Scientist: The target is Defensin-like protein 69 from Arabidopsis thaliana: YDLFTGIGIDARTVPPTCYESCNATFQNPECNKMCVGLAYKDGSCIYPPPEVDGLPPKRPYFPRCCCNPIILSPPSP

The starting minibinder is: SLERKMMNLIKEIIKQLKKNSSSEIIIDLLRELLAKAIKKGMLSDKDQKKARSIVLEALREERPSKKLKKKIMELLALVEKIIIKYFKNN

The two are predicted to dock like this:
Amino acid sequence: YDLFTGIGIDARTVPPTCYESCNATFQNPECNKMCVGLAYKDGSCIYPPPEVDGLPPKRPYFPRCCCNPIILSPPSP
Amino acid sequence: SLERKMMNLIKEIIKQLKKNSSSEIIIDLLRELLAKAIKKGMLSDKDQKKARSIVLEALREERPSKKLKKKIMELLALVEKIIIKYFKNN
Repeated sequence: YDLFTGIGIDARTVPPTCYESCNATFQNPECNKMCVGLAYKDGSCIYPPPEVDGLPPKRPYFPRCCCNPIILSPPSP
Repeated sequence: SLERKMMNLIKEIIKQLKKNSSSEIIIDLLRELLAKAIKKGMLSDKDQKKARSIVLEALREERPSKKLKKKIMELLALVEKIIIKYFKNN
């Protein structure tokens, strides 16, 4: 189990940075390639999370290309 | 227009370099510019690798060194030329 590695409690988990919307010609492979080219670790097309009320959320036509930063040790003050 | 937005980003990066701004500010602006160029297919794989290498160097410095500033200026000149050619031909 990954719970013993502190997954989910790491306050230093850096959120992804989102750029353009994905579309028919710009999906996960193209998004990942762009994110790597911007010196991120990787990236993918992400839809917003569903609503809590049990109804399907209103979805945008396309997800956004979101890039994950390269995780570095916290900088020394 | 997209062309104008990209040219304004180039001008802003040059302004921040002259002000000796932090690498974080420079990287944010560079990433915005490069994302627009890559999404439009303006950059070859070779140019993307060059741009990535420069951003990686900037990520390792709190403020860009004189050598890194020169590399960033050369990258901006390359990207500006590509933008002008792209929008002239499209």

All structures and effects on binding here are computed predictions, not measurements.

What does K36R do?

Colleague: It ranks lower, so the start remains the incumbent. Lys36, on the binder's second helix, only grazes target Glu20. Arginine keeps the positive charge but finds no lasting partner, and binder Ala35 trades target Met34 for Leu38.

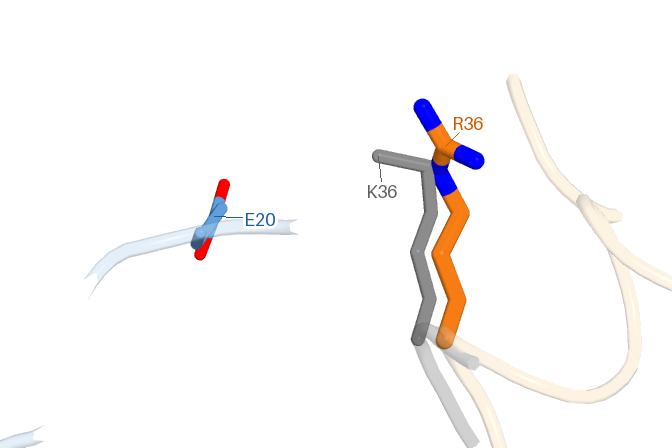
K36R beside target Glu20, with the old side chain gray, the new one orange and the target blue. Only one of the repeated predictions is pictured each time, with dashes for its possible hydrogen bonds; a bond that most other predictions lack is treated as absent in the text.

Scientist: And K39V, on the same helix?

Colleague: Computed binding goes up, making this the incumbent. Lysine rests against Phe26 in a target loop; valine keeps that contact and adds target Glu20, while binder Arg31 reaches target Tyr19. A compact, nonpolar side chain may suit the aromatic neighbor better.

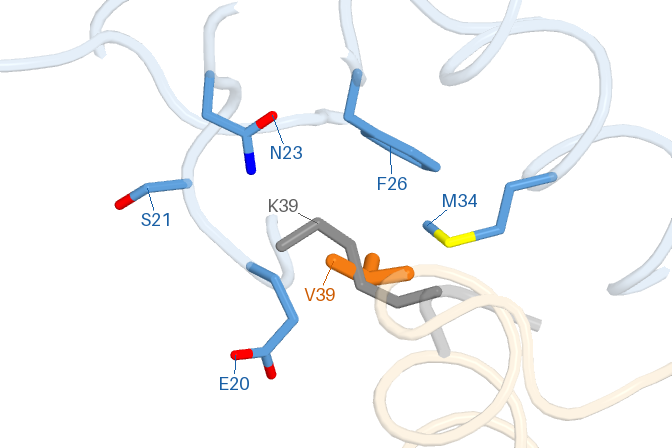
K39V with target Glu20, Ser21, Asn23, Phe26 and Met34.

Scientist: What about R31F+D45E+R52L?

Colleague: That ranks far lower and is dropped. In the incumbent, Arg31 hydrogen-bonds to the target backbone at Leu38 and Ala39. On the binder's third helix, Asp45 forms a salt bridge with target Lys33, and Arg52 bonds to the backbone of target Val36. The variant cannot be placed reliably. Losing polar anchors is a plausible cause, but no single edit can be blamed.

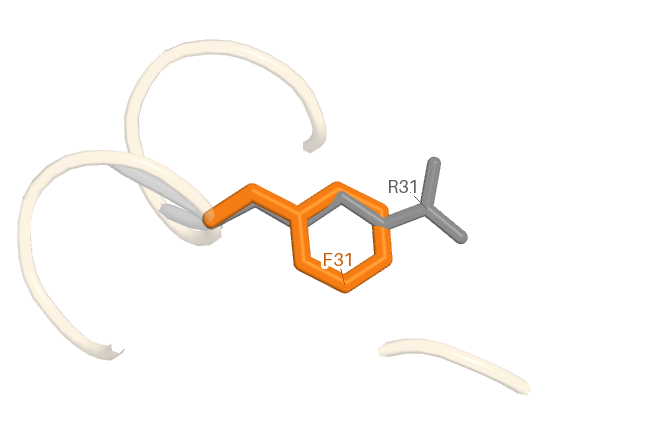
R31F, with the old binder laid onto the new pose and no target residue near enough to draw.

Scientist: How does R31V+E32F+I38M fare?

Colleague: It is predicted to be strongly deleterious, so the incumbent stays. Binder Glu32 lightly touches target Tyr19 beforehand, and Ile38 meets Met34 on the target's helix; the new contacts are too uncertain to describe. Like the previous variant, this one removes Arg31, which suggests its hydrogen bonds matter.

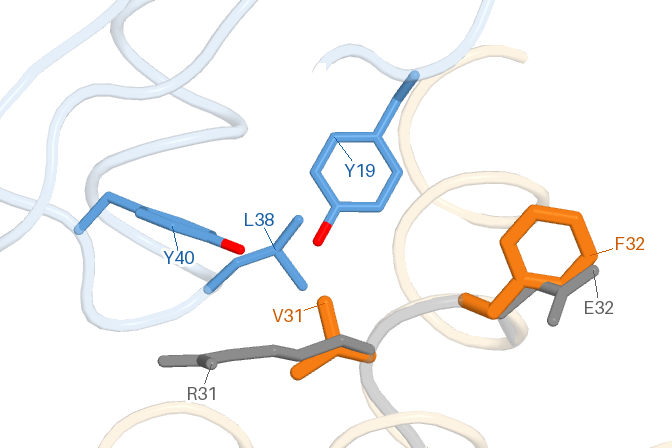
R31V+E32F with target Tyr19, Leu38 and Tyr40, the old binder laid onto the new pose.

Scientist: What happens with L34G+Q48I+V55I?

Colleague: Predicted affinity is higher, and all three edits are carried forward. Glycine gives up most of binder Leu34's contact with target Leu38, but Ile55 now reaches that leucine while keeping valine's contact with target Ala39. Binder Ile48 sits against target Gly37, which glutamine only brushed. Added nonpolar contact from the third helix may explain the gain, though the edits are not separated.

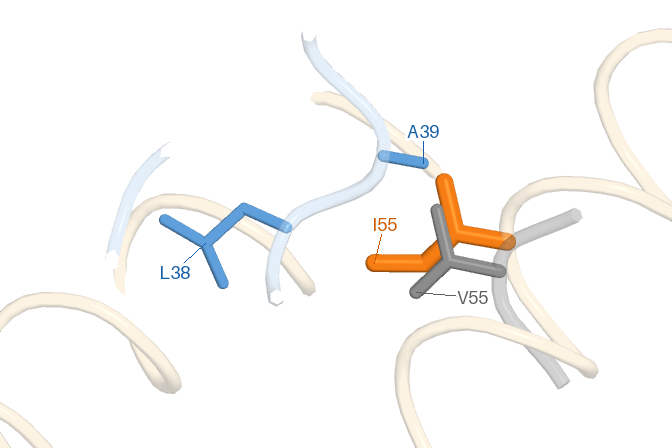
V55I with target Leu38 and Ala39.

Scientist: And A35M?

Colleague: Computed binding goes down, so alanine stays. Binder Ala35 lies against target Tyr19 and Met34. Methionine keeps both and adds target Glu20, but Glu20 loses its salt bridge with binder Lys36 and its contact with Val39. Binder Arg31 also leaves Tyr19. The longer side chain seems to crowd its neighbors.

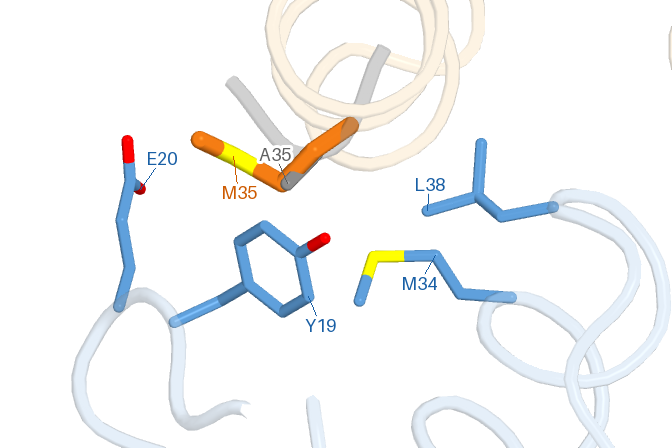
A35M with target Tyr19, Glu20, Met34 and Leu38.

Scientist: What does R52Y do?

Colleague: It is predicted to be neutral, and arginine is retained. Tyrosine loses the contact and backbone hydrogen bond with target Val36 but still covers Gly37 and Ala39. That bond appears dispensable when a large side chain covers the patch.

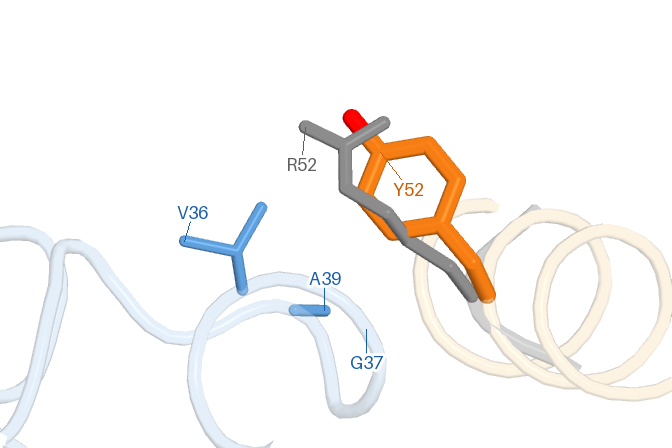
R52Y with target Val36, Gly37 and Ala39.

Scientist: How about E32Q?

Colleague: The ranking is about the same, so the incumbent stands. Both glutamate and glutamine only skim target Tyr19, suggesting that the charge matters little at this edge of the interface.

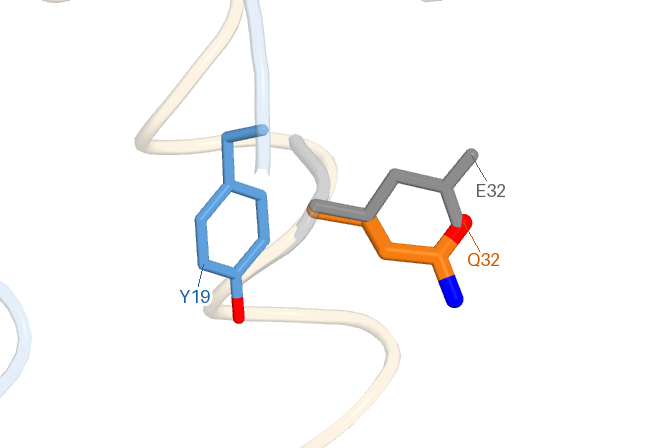
E32Q with target Tyr19.

Scientist: And A51I+L59Q, on the third helix?

Colleague: The pair ranks slightly higher and becomes the incumbent. Binder Ala51 grazes target Gly37, and isoleucine grazes Leu38 as well. Binder position 59 hardly meets target Ala39 either way. Nearby, binder Arg52 gains a backbone-to-backbone hydrogen bond with Gly37 and loses its packing against target Val36. The edited residues' own contacts explain little, so the benefit may be indirect.

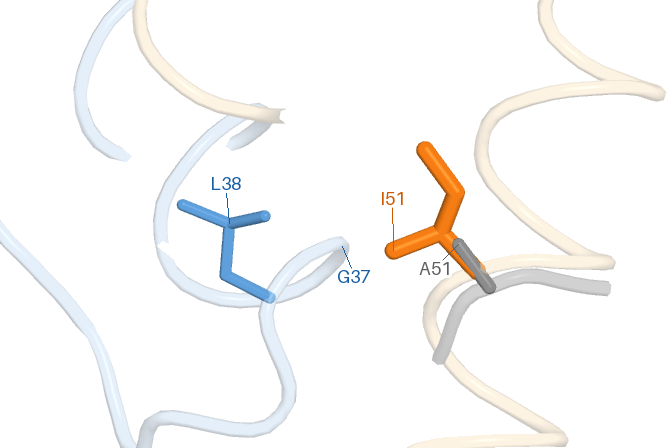
A51I with target Gly37 and Leu38.

Scientist: What if Q59L puts the leucine back?

Colleague: Computed binding is essentially unchanged, and Gln59 stays. Leucine swaps a faint contact with target Ala39 for packing against target Leu72, and binder Arg52 settles against Val36 again. This points tentatively to Ile51 as the source of the previous small gain.

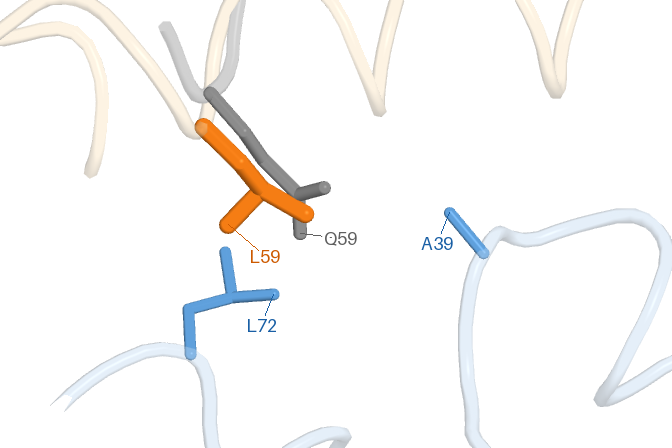
Q59L with target Ala39 and Leu72.

Scientist: How does A35M do on this incumbent?

Colleague: It is again predicted to impair binding and is set aside. Methionine meets target Tyr19 and Met34, just as alanine does. Binder Val39 picks up target Ser21, but Lys36 and Val39 again lose target Glu20, and Arg31 loses Tyr19. The repeated pattern supports the idea that space here is tight.

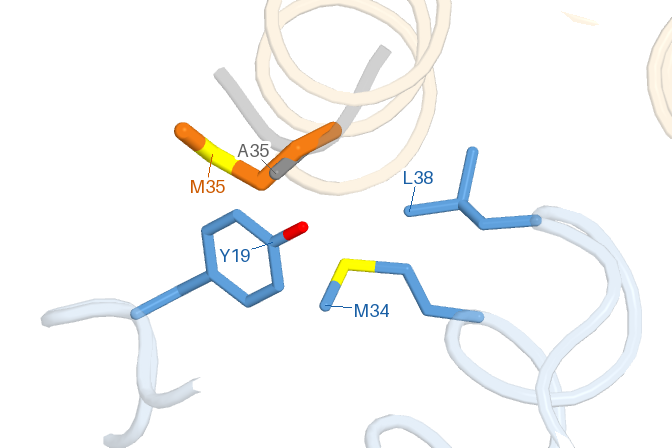
A35M with target Tyr19, Met34 and Leu38.

Scientist: What about R31I+E32L+D45E?

Colleague: Predicted affinity is lower, so none is kept. Binder Ile31 contacts target Tyr19, Leu38 and Tyr40, and Leu32 meets Tyr19 more fully than glutamate does. However, isoleucine's side chain cannot make arginine's hydrogen bonds. Binder Glu45 loses the salt bridge with target Lys33 despite keeping its charge, and Arg52 loses its bond to target Gly37. The added nonpolar contact apparently fails to replace these polar links.

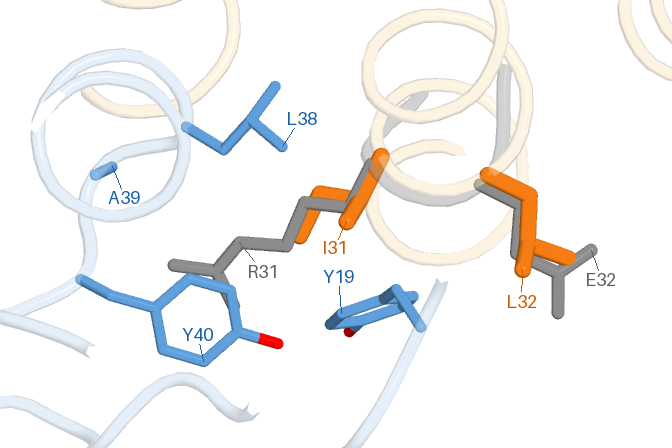
R31I+E32L with target Tyr19, Leu38, Ala39 and Tyr40.

Scientist: And I38Y+V39K+R52S?

Colleague: This variant ranks lower, leaving the incumbent in place. Binder Tyr38 keeps isoleucine's contacts with target Phe26 and Met34 and adds Lys33. Binder Lys39 keeps target Glu20 and Phe26 and bonds to the backbone of Ser21. Binder Ser52 holds target Gly37 but loses Ala39 and the bond to Val36. Poorer coverage there may contribute, as may the return to lysine, which ranked below valine earlier.

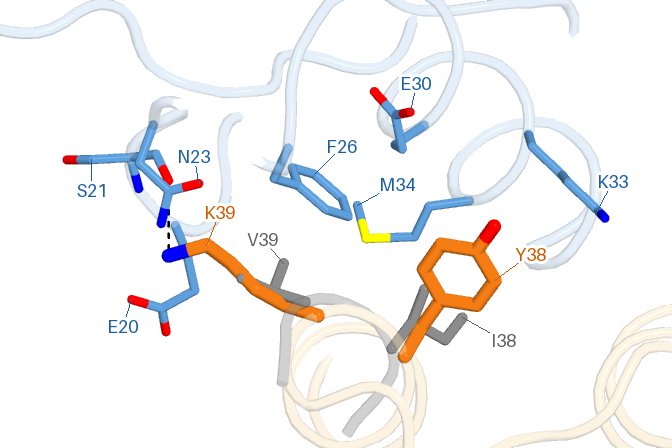
I38Y+V39K with target residues including Glu20, Ser21, Phe26, Lys33 and Met34.

Scientist: What does L29I+G34L+I38M give?

Colleague: It is predicted to be neutral and is not adopted. Binder position 29 has no lasting target contact with either residue. Binder Leu34 regains target Leu38, while Met38 keeps target Met34 and trades Phe26 for Leu38. Binder Ile48 loses target Gly37, so gains and losses may cancel.

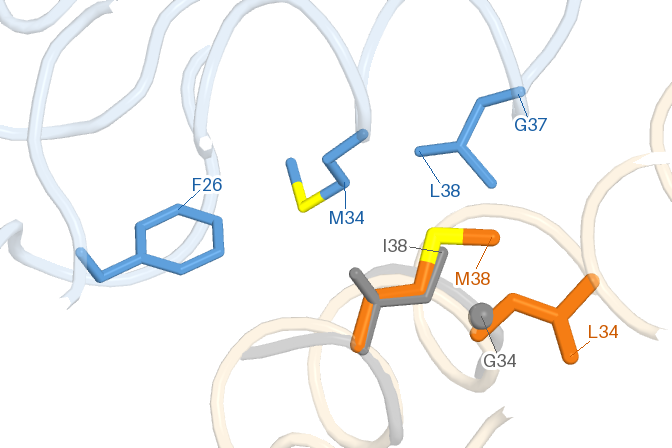
G34L+I38M with target Phe26, Met34, Gly37 and Leu38.

Scientist: Which design is best overall?

Colleague: The one carrying L34G+K39V+Q48I+A51I+V55I+L59Q. It ranks far higher than the start, and its interface is predicted with confidence. Its sequence is: SLERKMMNLIKEIIKQLKKNSSSEIIIDLLRELGAKAIVKGMLSDKDIKKIRSIILEAQREERPSKKLKKKIMELLALVEKIIIKYFKNN

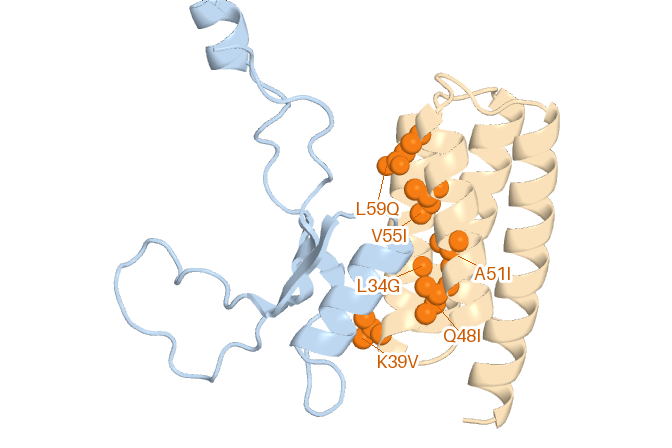
The whole final complex, target pale blue and binder pale orange, with side chains that differ from the start as orange spheres.

Scientist: So what does this target want from a binder?

Colleague: The predictions favor two helices that cover the target's helix and adjoining residues with nonpolar contacts and polar anchors. On the binder's second helix, they favor Arg31, bonding to the backbone of target Leu38 and Ala39, and a small Ala35 against target Tyr19 and Met34. Binder Lys36 pairs with target Glu20, while nonpolar Ile38 and Val39 cover target Phe26.

On the third helix, Asp45 pairs with target Lys33, and Ile48, Ile55 and Leu56 cover the target from Gly37 to Ala39. Binder position 52 appears to suit a large side chain, either arginine or tyrosine. Positions 32 and 59 tolerate the single edits tried.

The predictions argue against methionine at binder position 35, arginine at 36 and lysine at 39. They also disfavor nonpolar residues at 31 and glutamate at 45, although that evidence comes only from combined edits.